# Mutating a nanobody against the oxidoreductase HTATIP2

The target, HTATIP2: MAAPGGGGSCFVLGASGATGQALLKELCAQRPFSRVTVIGRRQMSLPEGCGVAVEQAVVDFERLGEHADAFRGHDVGFCCLGTTRSKAGADGFVRVDRDYVAQAAELARAGGCKHFVLQSSQGANERSNFLYLRVKGEVEKLVEAVGFDRCTILRPAVLLCARQEFRPAEWITQRVLGFGARFFPTAYSVPVETVARAMVACVVQPSGEKVEVLENKAIHQLGKAVPQLGT

The starting nanobody: EVQLLESGGGEVQPGGSLRLSCAASGFTVSSYPLSWYRQAPGKQREWVSVIVRPDFTLYAESVKGRFTISRDNAKNTLYLQMSSLRAEDTAVYYCAKGITPRSPFLLAYWGQGTLVTVKP

The predicted pose of the binder on its target:
């Protein structure tokens, strides 16, 4: 658990993606940790002026077991890792969104991580006929089975990106779902910044539950803009 | 010493069935996630199935509905029941054990493999 006033260490998987970039900005702004490690397949640009020590660990996800040191010594792990079927094909999607995530969670637990925070998806269900939702449901069960002291699973609906990334399939889905999405209520969508704030909120507050699943509405509630950290 | 020994491979016609066995020693099969992998000629080894607990099994999409992973704790043996076999199932099949009781995909121990050939 993050200590009040910015102690401890966390890692971030998938920091180059839309939610991951938003999360890194929030970690820099709110400073719940004194050290942040970005774990990825290549070096990325870090936010300028971040008052938190940010390290980068470049790893080969195909041989993740050889990179156990990158996962050692963190209190909290955030996982925003993911790709799309159109980008990686069906097999590549499963490889990234399930296999890499499950292996990373296993290494994190072995390395002492107490709280793992997973970005999943609304509708995740290991029994789904749809590959995307089935894989998300399978990875949720795998991460739960790792046995962290706390496991938080966020199930956001359609992600609304600020302007850095447009997801055409999600845009088309949003229009096909009809008038409900046009009002943008909590049922059908969520800004990536709201997801990032919710991820930070869930690690800075106590919880009575070992496993907590946050559906899209709860993500909106937790991810409302918060005052500057000073408590 | 951890050892895994596969058996039950052989030649089969398309649509046929085989049951692979993986006899384990040096650990209790009920205490660890156990996996089957396969490697076709000229291809990379690929995951087939894992049993994490009796009520938690996962399968590769290419075998779902046709293969069933199970274990017999009394015989300390992992099984893969294969049915509706196709030519693309031809491969050397390996069983594998996780590093820890919570490591379904971080694997430390592998068997020697057993060859399954599905005739065209």

Residues are numbered sequentially along each chain, not by an antibody scheme. Every structure and every effect on binding here is computed rather than measured.

The site is a mostly helical face of the target, with one stretch running from R98 to A110 and another from R134 to V146. The nanobody's CDR3 lies on the first: its P104, F105 and L106 gather around target E106, which hydrogen-bonds to the backbone of the latter two. From CDR2, F56 and L58 rest on the second stretch around target L142. The framework joins in too, with W47 against target R98 and E61 in a salt bridge with target R134.

Each mutant is built on the best design so far, the incumbent, and compared with it.

## 1. F56N/P104K

For F56N/P104K, the verdict is a predicted loss of affinity. In the starting design, binder F56 lies against target K141 and L142, and binder P104 against target E106. The mutant cannot be placed reliably, so there are no new contacts to read.

A lysine near a glutamate looks attractive on paper, but this pair gives up both an aromatic surface in CDR2 and a backbone restraint in CDR3. Either could be the cost. The starting design stays.

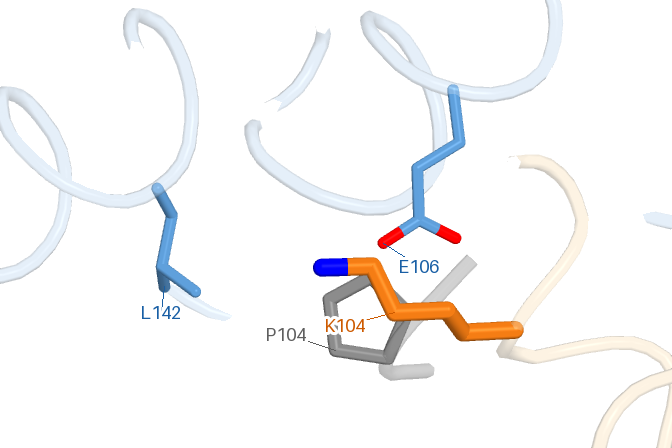
P104K overlaid on the earlier pose, with the old side chain in gray, the new one in orange and target E106 and L142 in blue. In every panel, a dashed line is a polar contact in that particular model; only those that persist from model to model count as bonds in the text.

## 2. P104R/L106Y

Here is what P104R/L106Y does to the binder: it lowers predicted affinity. Binder L106 ordinarily nestles against target Q103, E106 and L107, and the mutant yields no trustworthy arrangement to compare with that. Tyrosine may be too large for the leucine's place, or a long, charged arginine may be a poor substitute for proline. Neither mutation is kept.

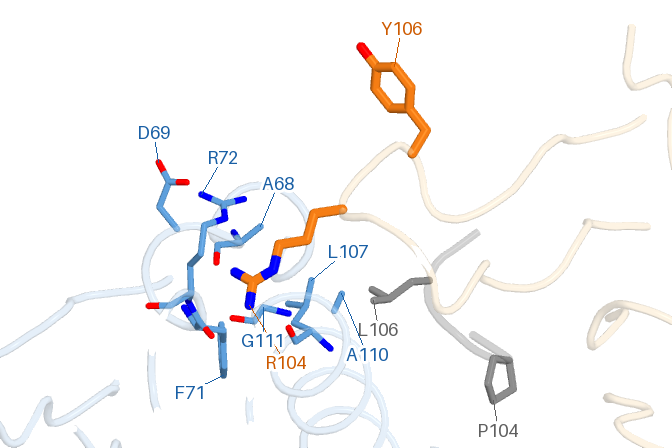
P104R/L106Y overlaid on the earlier pose, with target residues including D69, F71, R72, L107 and A110.

## 3. R102F

The thing to know about R102F is that it greatly strengthens the predicted interaction. Binder R102, in CDR3, donates a hydrogen bond to the backbone of target V146, but it also holds its positive charge close to target R109. Phenylalanine gives up that bond and settles against target E106, R109, A110 and V146.

The likely benefit is twofold: the repulsion disappears, and the ring can use alanine, valine and the aliphatic stems of the charged residues as a packing surface. R102F becomes the incumbent.

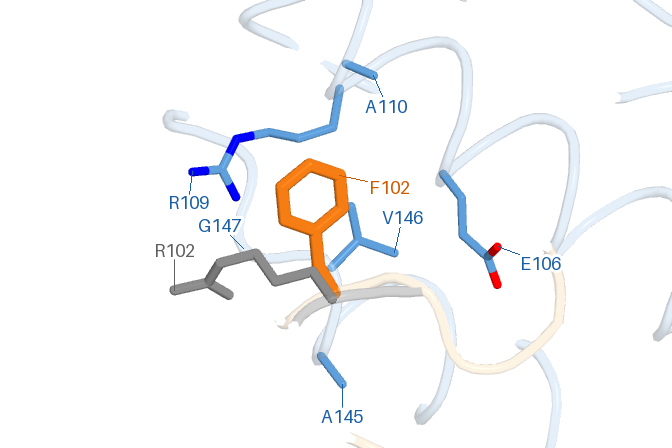
R102F among target E106, R109, A110 and V146.

## 4. P33H/V52T

With the incumbent as the baseline, P33H/V52T sharply lowers predicted affinity. Binder P33, in CDR1, has no lasting contact with the target, and V52, in CDR2, only grazes target L142 and A145. The mutant has no dependable docking geometry, and such light original contacts do not explain so large a drop. Both mutations are dropped.

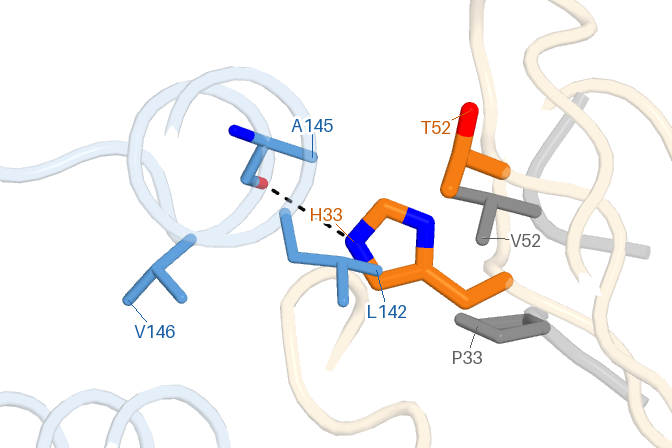
P33H/V52T beside target L142, A145 and V146.

## 5. F56I/F102V

The verdict on F56I/F102V is a large predicted loss. Both positions stay hydrophobic, but the binder loses the ring on target K141 and L142 and the ring on the patch around target R109, and its placement becomes uncertain.

Short, β-branched side chains probably cannot cover what a phenylalanine covers, though we cannot tell which position suffers more. The incumbent keeps both rings.

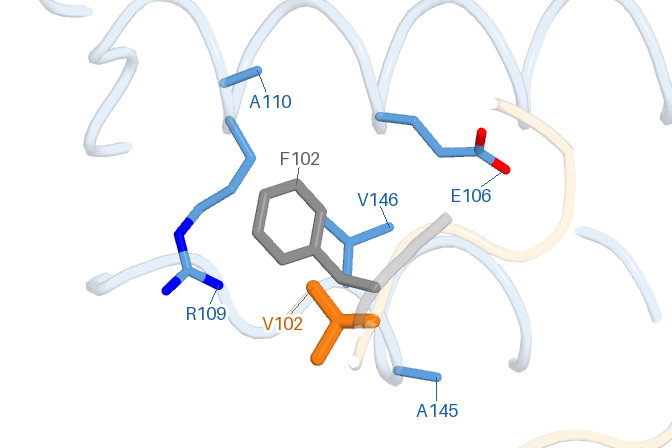
F102V overlaid on the earlier pose, near target E106, R109, A110 and V146.

## 6. P33H

Here is what P33H does on its own: it lowers predicted affinity steeply. The proline has no steady target contact to lose, yet the histidine mutant finds no convincing position. In this background, the larger side chain may disturb how the binding loops sit together.

P33H is therefore enough to produce a drop like that of mutant 4, which leaves the effect of V52T open. The incumbent is unchanged.

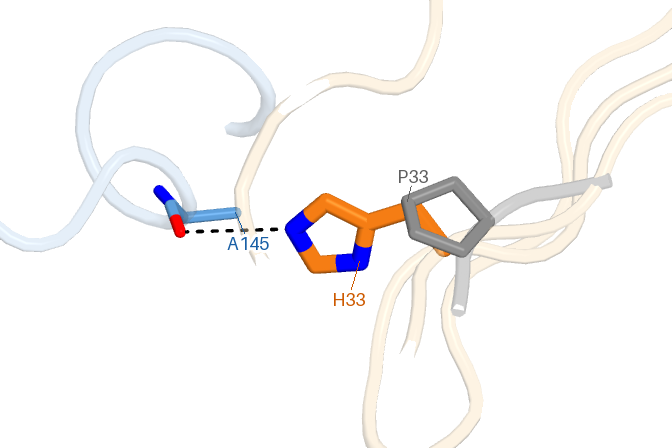
P33H next to target A145.

## 7. P33H/P104I

The point about P33H/P104I is that it strengthens the modelled interaction. Binder H33 now brushes target A145. Where P104 simply leans on target E106, I104 makes a backbone hydrogen bond to it and reaches target L142 with its side chain. Elsewhere, binder F56 trades target L142 for E126, and binder L58 picks up target R98.

The only difference from mutant 6 is P104I, so that mutation turns the result around when histidine is present. Proline has no backbone NH to offer a carboxylate, whereas isoleucine does. Lysine and arginine have one too, so the hydrophobic side chain may also matter, although those were tried with other partners. Whether H33 itself helps is unknown. Both mutations are carried forward.

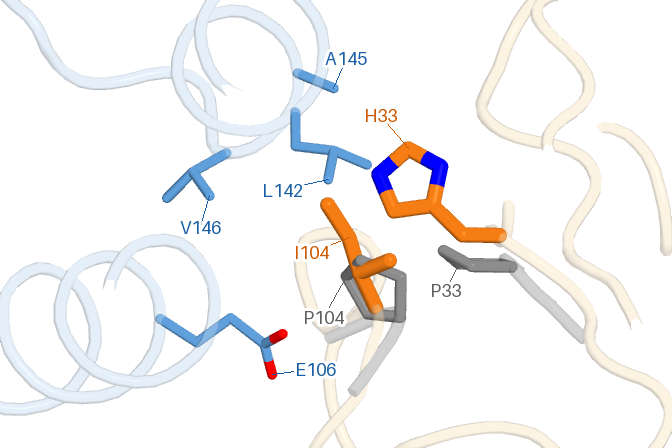
P33H/P104I with target E106, L142, A145 and V146.

## 8. S31N/P54N

Relative to the incumbent, S31N/P54N greatly reduces predicted affinity. Neither position, 31 in CDR1 or 54 in CDR2, holds a contact with the target before or after. The changes are indirect: binder H33 and V52 engage target A145 more closely, while binder F102 loses target A110 and binder L106 loses target Q103.

One reading is that the proline shapes CDR2, and that without it the nanobody shifts at the expense of CDR3. S31N could also contribute. The pair is discarded.

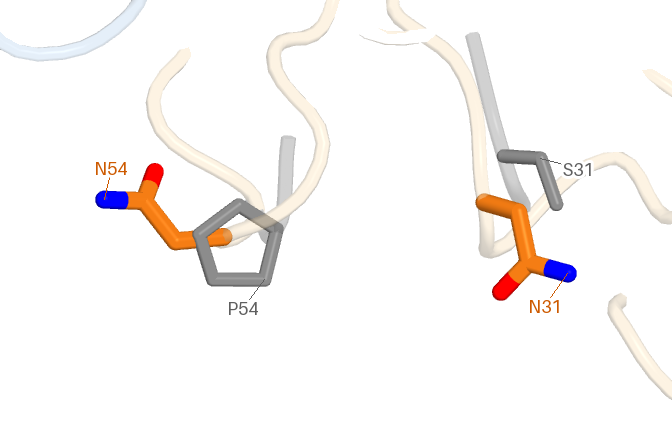
S31N/P54N, with no target residue near enough to draw.

## 9. L107P

For L107P, the verdict is a loss in predicted binding. This CDR3 position stays clear of the target as either residue, and binder S103 even gains a hydrogen bond to target E106, so the contacts do not account for the result. Proline may constrain the backbone awkwardly right after binder L106. The leucine stays.

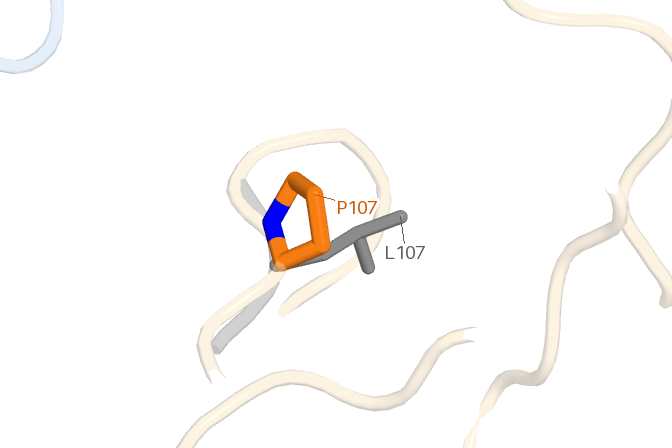
L107P, with no target residue within drawing range.

## 10. S31N/A108D

Here is what S31N/A108D does: it leaves predicted affinity about where it was. Binder positions 31 and 108, the latter late in CDR3, make no stable target contact in either design, which fits their apparent tolerance of these polar replacements.

This points toward P54N as the trouble in mutant 8, without proving it. The incumbent is retained.

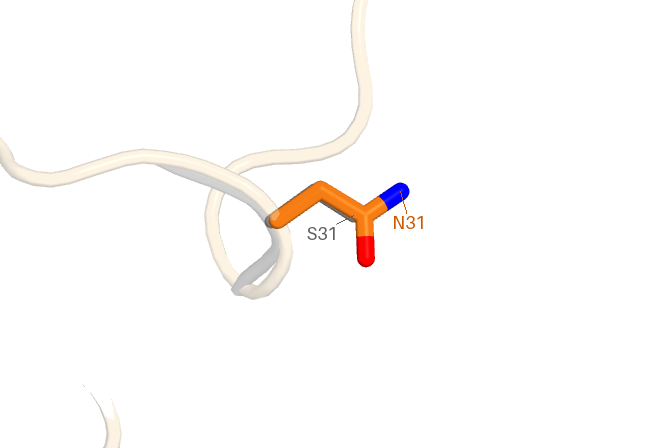
S31N, with no target residue close enough to appear.

## 11. V52T/A108D

What matters about V52T/A108D is that it strengthens predicted binding. In place of valine's glancing contacts, binder T52 sits against target A145, while D108 remains off the interface. The neighbours close in as well: binder H33 rests on target A145 and hydrogen-bonds to its backbone, and binder R53 bonds to the backbone of target V146.

Threonine keeps valine's shape but adds a hydroxyl, which may suit the exposed carbonyls at the end of this target helix. That is an inference, since neither mutation is tested alone. Both enter the incumbent.

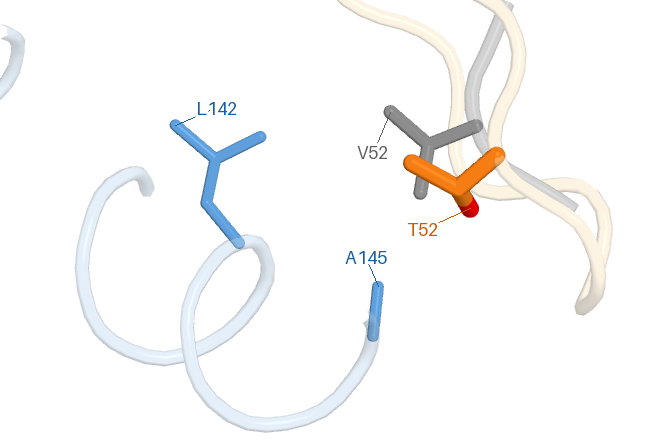
V52T beside target L142 and A145.

## 12. P54F/F102D

Against the incumbent, P54F/F102D lowers predicted affinity by a wide margin. By now binder P54 touches target A145, and binder F102 covers target R109 and A110. The mutant has no well-defined binding mode.

Aspartate might seem a natural partner for target R109, but it is short, costly to desolvate and would be near target E106 too. Replacing the CDR2 proline with a bulky ring could be just as damaging. Neither mutation is adopted.

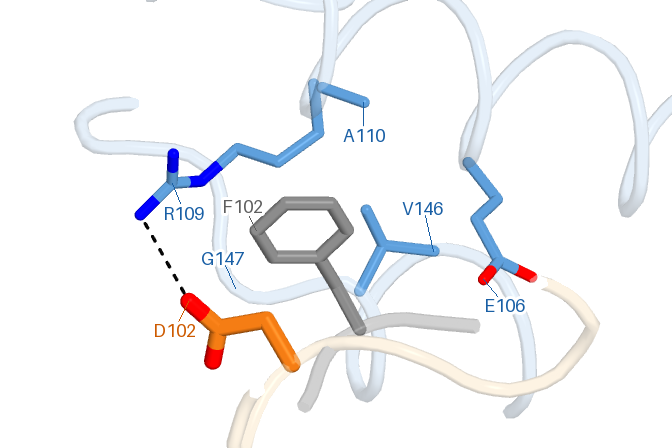
F102D among target E106, R109, A110 and V146.

## 13. F105M

The verdict on F105M is a large drop in predicted affinity. Binder F105 spans both helical stretches, touching target A102 and Q103 on one and L142 on the other. Methionine keeps the first two and the backbone bond to target E106, but meets target D99 instead of L142. Binder R53 also loses its bond to target V146, and binder I104 its packing against target E106.

As a single mutation, this is clean evidence that the position matters. A flexible chain apparently cannot brace the two helices as the ring does. F105 stays.

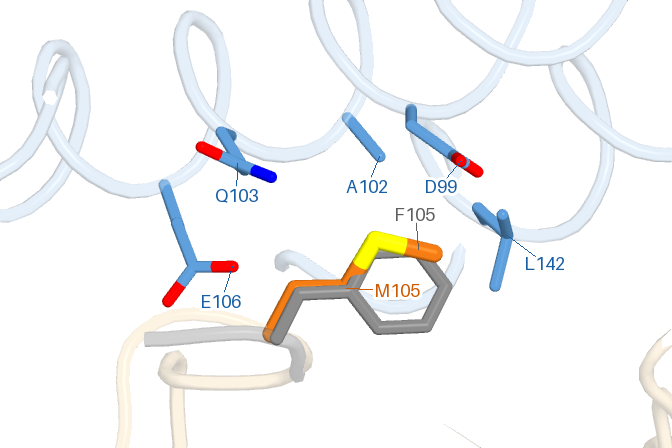
F105M with target D99, A102, Q103, E106 and L142.

## 14. S103G/F105Y

Here is what S103G/F105Y does to the binder: it weakens predicted binding severely. Binder position 103 only skims target E106 as either serine or glycine. Y105 keeps the contacts with target A102, Q103 and E106 and adds a hydrogen bond to target D99, but like methionine it loses L142. Binder R53, P54 and L106 lose contacts with target V146, A145 and G65, respectively.

Both replacements for F105 thus engage target D99 while CDR2 loosens, which suggests a shared cause, although glycine's flexibility may add to the damage here. The incumbent stands.

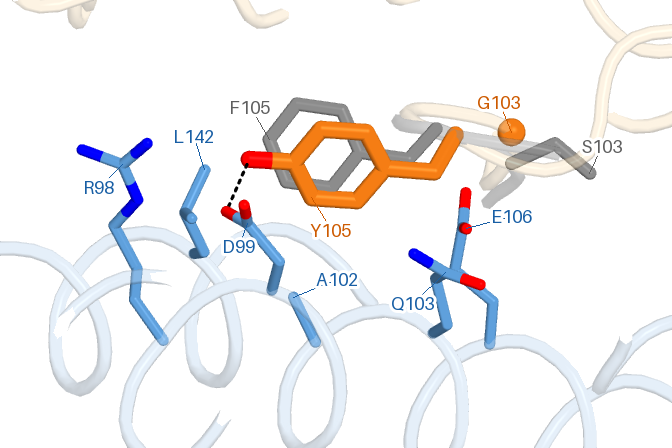
S103G/F105Y with target D99, A102, Q103, E106 and L142.

## The resulting design and what the target favors

The best design overall is mutant 11, which carries P33H/V52T/R102F/P104I/A108D. Its interface is modelled with confidence, and it is predicted to bind far better than the starting nanobody.

Its sequence: EVQLLESGGGEVQPGGSLRLSCAASGFTVSSYHLSWYRQAPGKQREWVSVITRPDFTLYAESVKGRFTISRDNAKNTLYLQMSSLRAEDTAVYYCAKGITPFSIFLLDYWGQGTLVTVKP

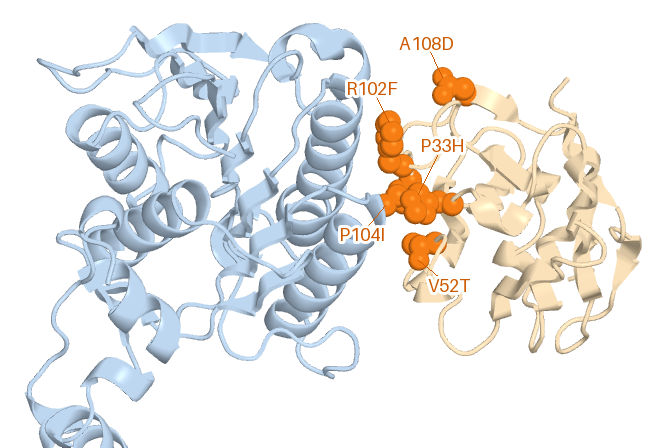
The final complex, with the target in pale blue, the binder in pale orange and side chains that differ from the start as orange spheres.

The predictions favor a hydrophobic CDR3 that offers its backbone to target E106, through hydrogen bonds from binder positions 104, 105 and 106. The clearest side-chain preferences are phenylalanine at 102, against target R109 and A110, and phenylalanine at 105, bridging target A102 and Q103 to L142. Isoleucine at 104 also reaches target L142, and leucine at 106 covers the surface around target L107.

On the other side, the favored design keeps binder F56 and L58 over target K141, L142 and E138, with framework E61 and K64 forming salt bridges to target R134 and E138. Binder H33, T52, R53 and P54 surround the helix end at target A145 and V146, combining close packing with hydrogen bonds to its backbone.

The predictions argue against arginine at binder 102, methionine at 105, proline at 107, and histidine at 33 while 104 is still proline. With less certainty, because the mutations come in pairs, they also disfavor shrinking the rings at 56 and 102, placing charge at 104 or aspartate at 102, using tyrosine at 105 or 106, and replacing P54. On this surface, an added hydrogen bond is not enough to improve predicted binding if the packing around it is lost.